Student: The target is an HPt domain-containing protein from Bacteroidota, possibly just one domain of it, and the binder is an antibody Fv.

Target: MEQPNLNYIKELSGGDAGFEKKLIGVVQTELPQEIAEYEGNMNDSAFAKAAENVHKIKHKLGIVGLEKGYELAIAYEDELKEGKSTLKEEFDSILTAVIHFIKDL

Starting design: VH: EVQLVQSGAEVKKPGASVKVSCKASGYTFTKYAMSWVRQAPGQRLEWMGYIYPKSGKTKYNEKFTGRVTITRDTSASTAYMELSSLRSEDTAVYYCARHLGKSFYGPVNAFAYWGQGTLVTVSS VL: DIQMTQSPSSLSASVGDRVTITCRASQDIDGYLNWYQQKPGKAPKLLLYYADNLQSGVPSRFSGSGSGTDYTLTISSLQPEDFATYFCQQSDDYPLTFGGGTKVEIK

Folding the sequences together gives this model.
Amino acid sequence: MEQPNLNYIKELSGGDAGFEKKLIGVVQTELPQEIAEYEGNMNDSAFAKAAENVHKIKHKLGIVGLEKGYELAIAYEDELKEGKSTLKEEFDSILTAVIHFIKDL
Amino acid sequence: EVQLVQSGAEVKKPGASVKVSCKASGYTFTKYAMSWVRQAPGQRLEWMGYIYPKSGKTKYNEKFTGRVTITRDTSASTAYMELSSLRSEDTAVYYCARHLGKSFYGPVNAFAYWGQGTLVTVSS
Amino acid sequence: DIQMTQSPSSLSASVGDRVTITCRASQDIDGYLNWYQQKPGKAPKLLLYYADNLQSGVPSRFSGSGSGTDYTLTISSLQPEDFATYFCQQSDDYPLTFGGGTKVEIK
């Protein structure tokens, strides 16, 4: 089972603790707000707007090392643009895991 | 110490194909995505596609769909770009460029290291 | 495709001048923007990534700023070796796209 982690951030930073801290901070600050907006748009069945939220969220999934989660988010973004939401439960479960992970940082 | 060394200049006629090589050294070839980017004389850089050498997974700019093929030989630490059905507007310098991070996902798909470039001239 | 518009297309400045180059994306790219320097006959060189992070070995006179659709590269004190063309590139969505370039000429 794939788990969120800091391996990608550490690779990008190349040992620069300042950049690592900055990137972690960006995720901790922005991701909860993006998720809240995503949930609001899904509650309103505004799937096109929700796809825009998923676009931003997927980059943060990649940043926290979720390669399979990133691939799922690509498919989910595409289906939301078509008015479909068949991947919602799986996507939401990934969001739950990531939120728990970033709070422990 | 990262080096990307490309094959030499080529002169081609319209309708031909060209295959440019890019030999990597100074890092673990299979761990970083490699893009191909071209620049026609006086024009902006144009991304053609990437390969992730570990899996061989590719992604292409749709502008080149059907004409570009990107491959690699992991035992030789070498990436290849083949462009078919050449036209005069394909005259350009073609670069290989290694991505900054080990993943081609996420916010920093920057091109940290570049080959020296390969001039491909297409003339009748 | 995300279109990248740079301005100015060229400029002339003296050694020691502060130079500012702008790049506008056709949509919000959320800071996923990189800057390159290219000298005639040479491959591009990465200067900055993720809008404002300096690549290793790049002088501190280069800096970046911006968010959303609008981004800026600044050279705080232009040096003779900074004569080059500068390109922005977005990495928010595929295909990856580059700006048209800004040619910086030394007076």

What is the site like?

Tutor: It is mostly helical. Tyr8, Leu12, Phe19, Leu23, Ile63 and Tyr70 offer nonpolar surface, among histidines, lysines and the acids Glu11, Glu67 and Glu71. Antibody residues carry VH or VL here, and unlabelled residues are the target's. Numbering runs sequentially along each chain. All structures and binding outcomes are computational estimates, and none has been measured.

Student: Does mutating VH glycine 106 to glutamine and VH proline 107 to phenylalanine improve binding?

Tutor: No, predicted binding stays about the same. In CDR-H3, VH Gln106 gains a backbone hydrogen bond to Tyr70. VH Phe107 keeps proline's contacts with Tyr8 and Ile63, reaches Leu12 and Leu23, and adds a backbone bond to Tyr8. Neighbours shift, however, and VH Tyr105 loses Glu71, so gains and losses may cancel. The starting design remains the parent sequence, the best so far.

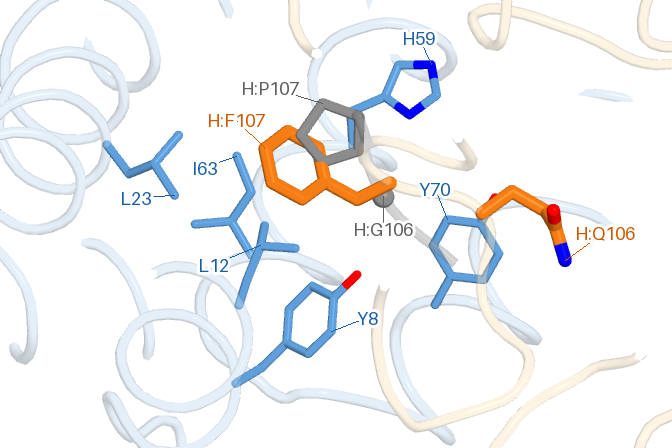
VH glycine 106 to glutamine and proline 107 to phenylalanine, with old side chains gray, new ones orange, and target residues including Tyr8, Ile63 and Tyr70 blue. In every panel, a dashed line is a polar contact in that particular model; some don't hold up in repeat predictions, and the text doesn't count them.

Student: Does the VL tyrosine 49 to arginine variant hold the target more tightly?

Tutor: Seemingly yes, by a large predicted margin. Tyrosine at this framework position rests against Phe19. Arginine keeps that contact, hydrogen-bonds to the Leu12 backbone and forms a salt bridge with Asp16. Its long, positive side chain plausibly suits the polar groups around Phe19 in this setting. The mutation is carried forward.

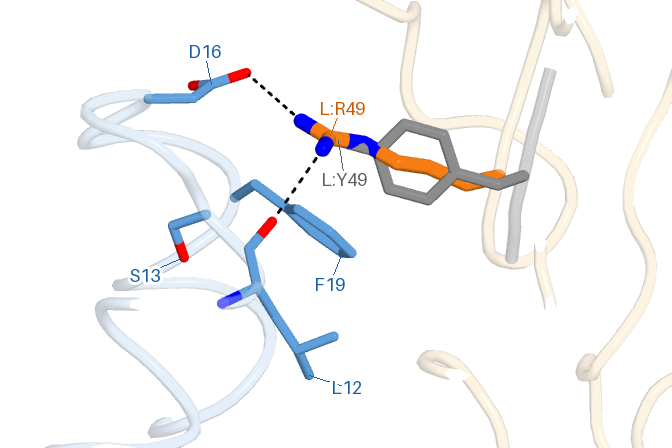
VL tyrosine 49 to arginine, with target Leu12, Ser13, Asp16 and Phe19.

Student: Is VH phenylalanine 104 to leucine, with VL aspartate 92 to threonine, predicted to strengthen or weaken binding?

Tutor: To weaken it greatly, so both are dropped. In the parent sequence, VH Phe104 lies against Tyr70, and VL Asp92 in CDR-L3 hydrogen-bonds to His55 and His59. The variant cannot be placed reliably on the target, so its contacts are unknown, and neither mutation can be blamed alone.

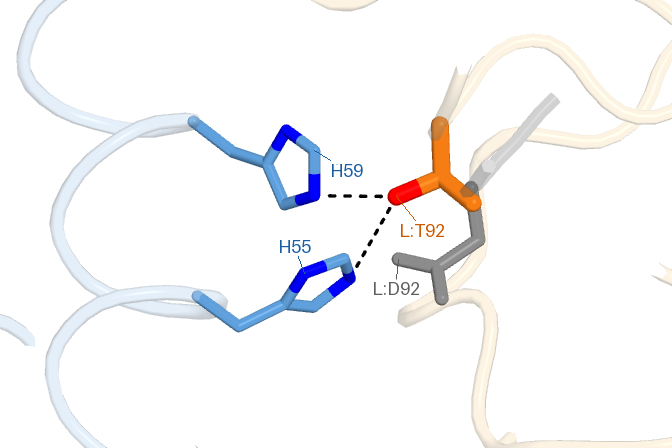
VL aspartate 92 to threonine, with target His55 and His59.

Student: Compare VH phenylalanine 104 to tyrosine with the parent sequence: which binds more tightly?

Tutor: The variant is predicted to, and it becomes the parent sequence. The ring trades contact with Tyr70 for contact and a hydrogen bond with Glu67. Tyrosine's hydroxyl can donate to a carboxylate, which probably suits this acidic patch.

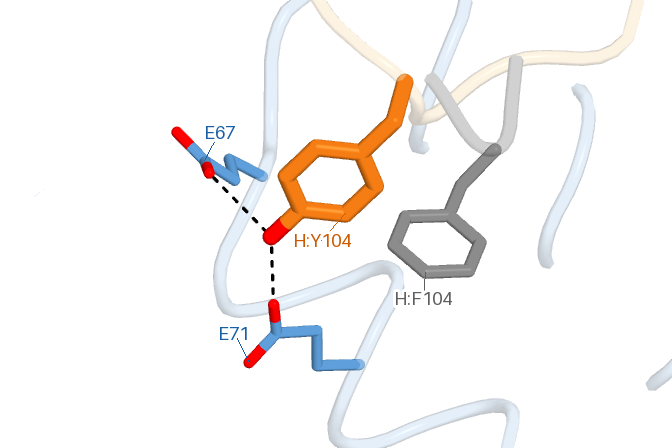
VH phenylalanine 104 to tyrosine, with the old binder overlaid on the new pose beside target Glu67 and Glu71.

Student: Does VL aspartate 52 to glutamate make it bind better?

Tutor: No, computed binding hardly moves, and aspartate stays. Either acid at this CDR-L2 position pairs with Lys22. Glutamate also leans against that lysine, and some contacts shift elsewhere, but the shared salt bridge may explain the tie.

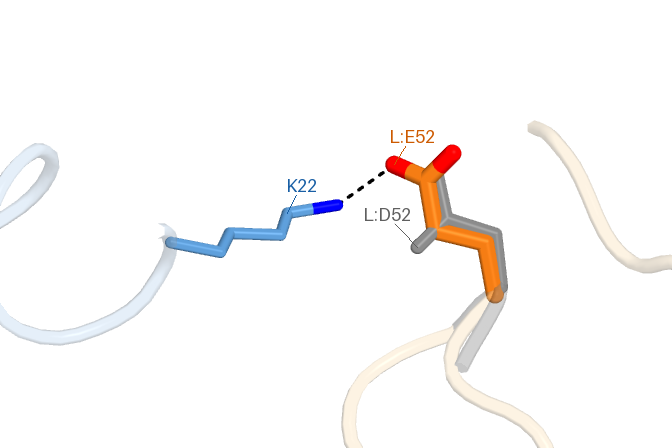
VL aspartate 52 to glutamate, with target Lys22.

Student: Does the grip tighten with VH glycine 101 to valine and VH tyrosine 105 to phenylalanine?

Tutor: Seemingly yes, the modelled grip is tighter, and both join the parent sequence. VH Gly101 only grazes Tyr8 and Leu12, whereas valine settles against both and Glu11, perhaps filling a gap. VH Phe105 keeps tyrosine's contacts with Gly62, Gly65, Glu67 and Tyr70 but loses a backbone hydrogen bond to Tyr8. Elsewhere, VH Tyr32 and VH Lys102 gain hydrogen bonds to Glu11, and VL Arg49 gains one to the Ser13 backbone. This step alone cannot divide the credit.

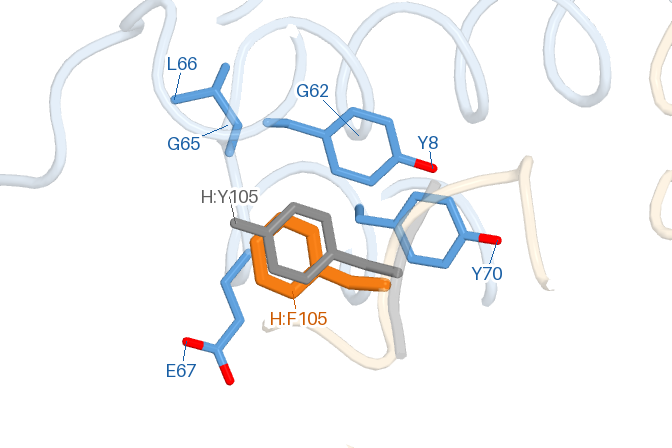
VH tyrosine 105 to phenylalanine, with target Tyr8, Gly62, Gly65, Glu67 and Tyr70.

Student: Is reverting VL arginine 49 to tyrosine expected to strengthen or weaken binding?

Tutor: Neither; predicted binding stays similar. Arginine bonds to the Leu12 and Ser13 backbones and touches Phe19, while tyrosine now touches Leu12 and bonds to its backbone. The Asp16 salt bridge is already absent from this parent sequence, so arginine's earlier advantage seems to depend on its surroundings. Arginine is retained.

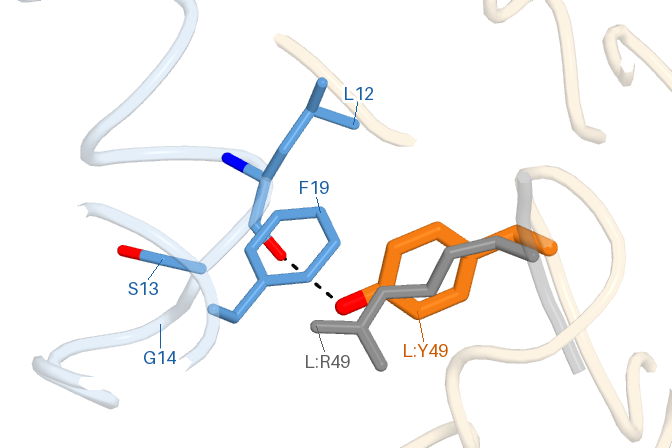
VL arginine 49 to tyrosine, with target Leu12, Ser13, Gly14 and Phe19.

Student: Which binds more tightly, the VL aspartate 92 to tyrosine variant or the parent sequence?

Tutor: Neither; they look equivalent in the predictions, so aspartate stays. Tyrosine gives up the side-chain hydrogen bonds to His55 and His59, keeps the backbone ones, and lies against both histidines and Lys56. Broader packing may compensate, so the acid appears replaceable.

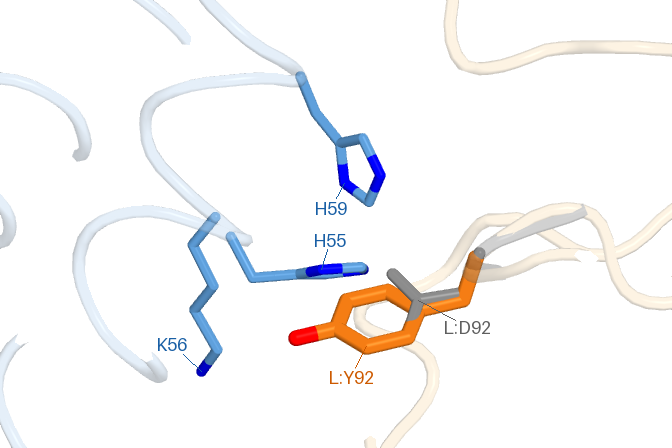
VL aspartate 92 to tyrosine, with target His55, Lys56 and His59.

Student: Quick question: does returning VH phenylalanine 105 to tyrosine improve binding?

Tutor: No, modelled binding is about the same, and phenylalanine stays. Both rings cover Gly62, Gly65, Glu67 and Tyr70, with tyrosine adding Leu66. Since the hydroxyl matters so little, VH Val101 probably accounts for the gain in the earlier paired step.

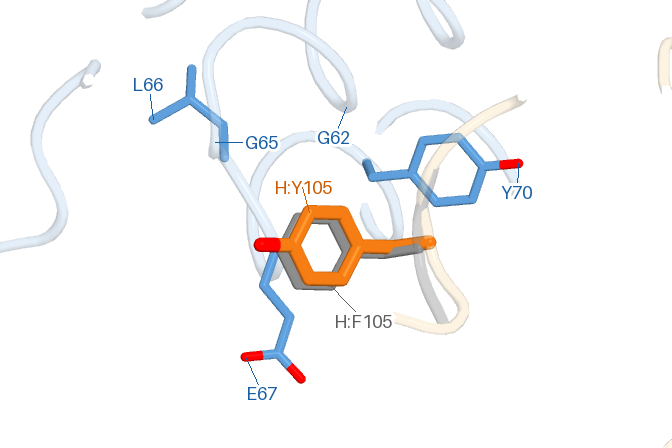
VH phenylalanine 105 to tyrosine, with target Gly62, Gly65, Leu66, Glu67 and Tyr70.

Student: Does the VL aspartate 52 to asparagine variant hold on more tightly?

Tutor: Seemingly not; its predicted grip is similar, and it is set aside. The salt bridge to Lys22 becomes a hydrogen bond, suggesting that a neutral polar partner serves this lysine about as well.

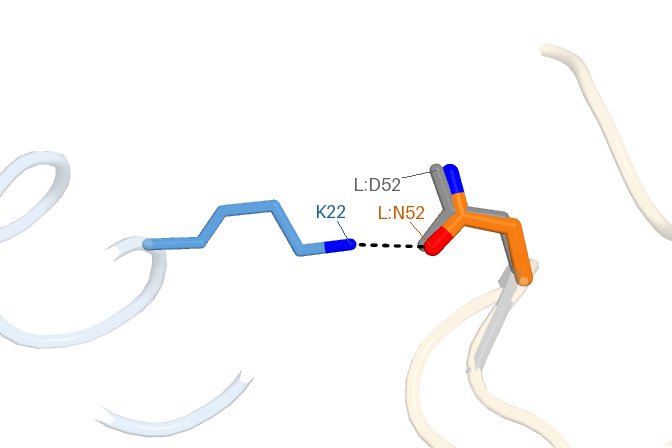
VL aspartate 52 to asparagine, with target Lys22.

Student: Is VH valine 108 to isoleucine predicted to strengthen or weaken binding?

Tutor: Neither; the prediction is much the same, so valine stays. Both residues touch Leu12 and make a backbone hydrogen bond to Tyr8. The extra carbon finds no new partner, while VH Pro107 loses contact with Tyr8 and VL Asn53 loses its bond to Lys22.

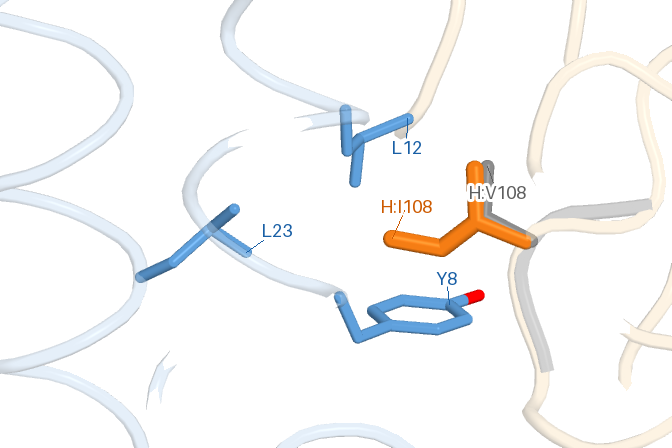
VH valine 108 to isoleucine, with target Tyr8, Leu12 and Leu23.

Student: Compare VH phenylalanine 105 to glutamate with the parent sequence: which is tighter?

Tutor: Neither, as computed, and the parent sequence stands. Of the ring's contacts, glutamate keeps only Tyr70. The salt bridge from VH Lys57 to Glu71 and the bond from VH Tyr104 to Glu67 also go. An acid near acids might be expected to hurt, and the contacts don't explain why it is tolerated.

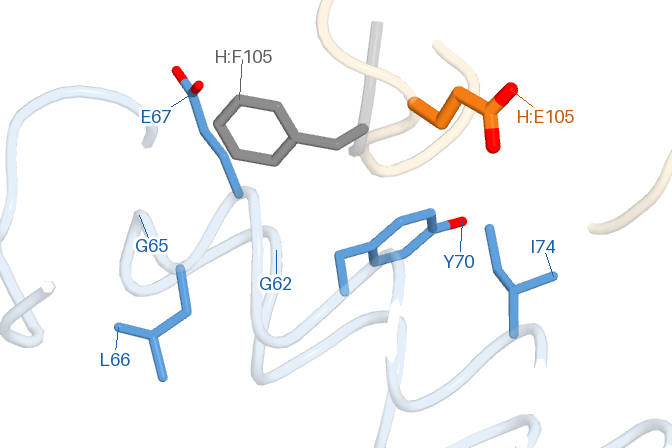
VH phenylalanine 105 to glutamate, with target Gly62, Gly65, Glu67, Tyr70 and Ile74.

Student: Does VH phenylalanine 105 to valine make it bind better?

Tutor: No, predicted binding is about level, so phenylalanine remains. The smaller valine touches Glu67 and Tyr70 but misses the glycines. Glu67 gains a hydrogen bond from VH Ser103 as it loses the one from VH Tyr104. This position apparently does not need a ring.

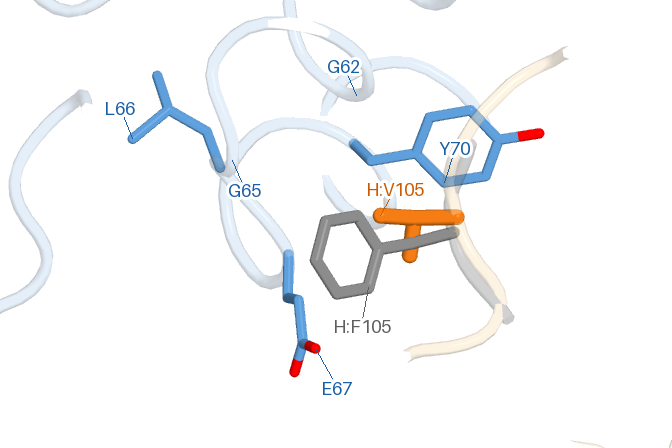
VH phenylalanine 105 to valine, with target Gly62, Gly65, Glu67 and Tyr70.

Student: With VH tyrosine 104 to phenylalanine and VL asparagine 53 to threonine, does it hold on more tightly?

Tutor: Seemingly not; its modelled grip loosens, and neither is kept. VH Phe104 still touches Glu67 but lacks the hydroxyl that bonds to Glu67 and Glu71 in the parent sequence. In CDR-L2, VL Thr53 keeps asparagine's contact with Phe19 but loses the Lys22 bond, and VL Arg49 slips off Phe19. That Lys22 bond also vanishes in neutral steps, which points toward the hydroxyl, though this pair cannot prove it.

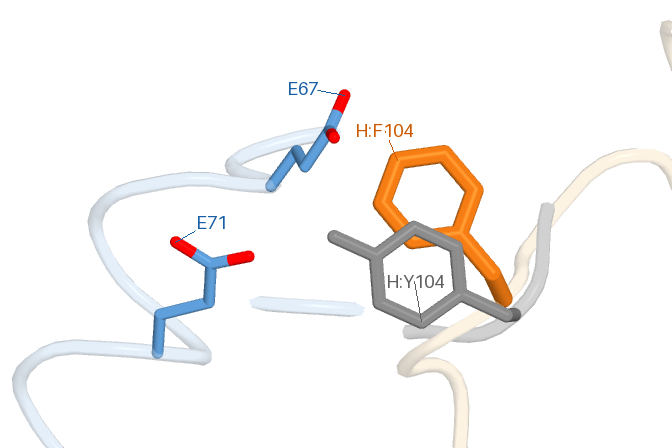
VH tyrosine 104 to phenylalanine, with target Glu67 and Glu71.

Student: Is VH valine 101 to phenylalanine predicted to strengthen or weaken binding?

Tutor: To weaken it greatly, so valine stays. Phenylalanine touches Glu11 and Leu12 but loses Tyr8, and the bonds from VL Arg49 to Ser13 and VL Asn53 to Lys22 disappear. The ring may be too bulky for the space valine fills.

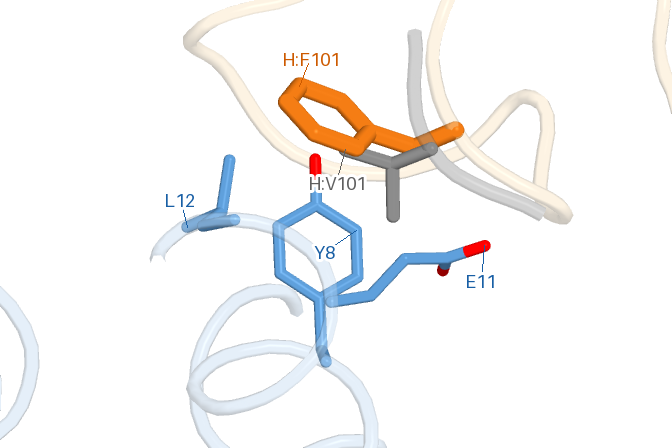
VH valine 101 to phenylalanine, with target Tyr8, Glu11 and Leu12.

Student: Which design is best overall?

Tutor: The one combining VH glycine 101 to valine, VH phenylalanine 104 to tyrosine, VH tyrosine 105 to phenylalanine and VL tyrosine 49 to arginine. It is predicted to bind far better than the start, with a confidently modelled interface.

Final design: VH: EVQLVQSGAEVKKPGASVKVSCKASGYTFTKYAMSWVRQAPGQRLEWMGYIYPKSGKTKYNEKFTGRVTITRDTSASTAYMELSSLRSEDTAVYYCARHLVKSYFGPVNAFAYWGQGTLVTVSS VL: DIQMTQSPSSLSASVGDRVTITCRASQDIDGYLNWYQQKPGKAPKLLLRYADNLQSGVPSRFSGSGSGTDYTLTISSLQPEDFATYFCQQSDDYPLTFGGGTKVEIK

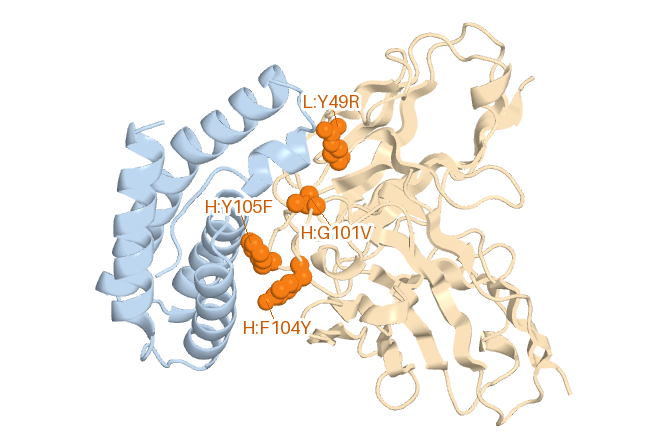
The final complex, with the target pale blue, the binder pale orange and side chains that differ from the start as orange spheres.

Student: So what does this target want from a binder?

Tutor: The predictions favor a compact hydrophobic side chain at VH 101, against Tyr8, Glu11 and Leu12, and tyrosine at VH 104, donating hydrogen bonds toward Glu67 and Glu71. At VL 49 they favor a residue that bonds to the Leu12 backbone, as arginine does and tyrosine can in the improved setting.

Around these, VH Pro107 and VH Val108 cover Tyr8 and Leu12, CDR-L2 meets Phe19 and Lys22, and VL 92 makes backbone bonds to His55 and His59. VH 105 tolerates varied side chains, and VL 52 accepts either acid or asparagine.

The predictions argue against a bulky ring at VH 101 and against removing the hydroxyl at VH 104, and they strongly disfavor combining VH Leu104 with VL Thr92. Extra contacts alone often leave predicted binding unchanged.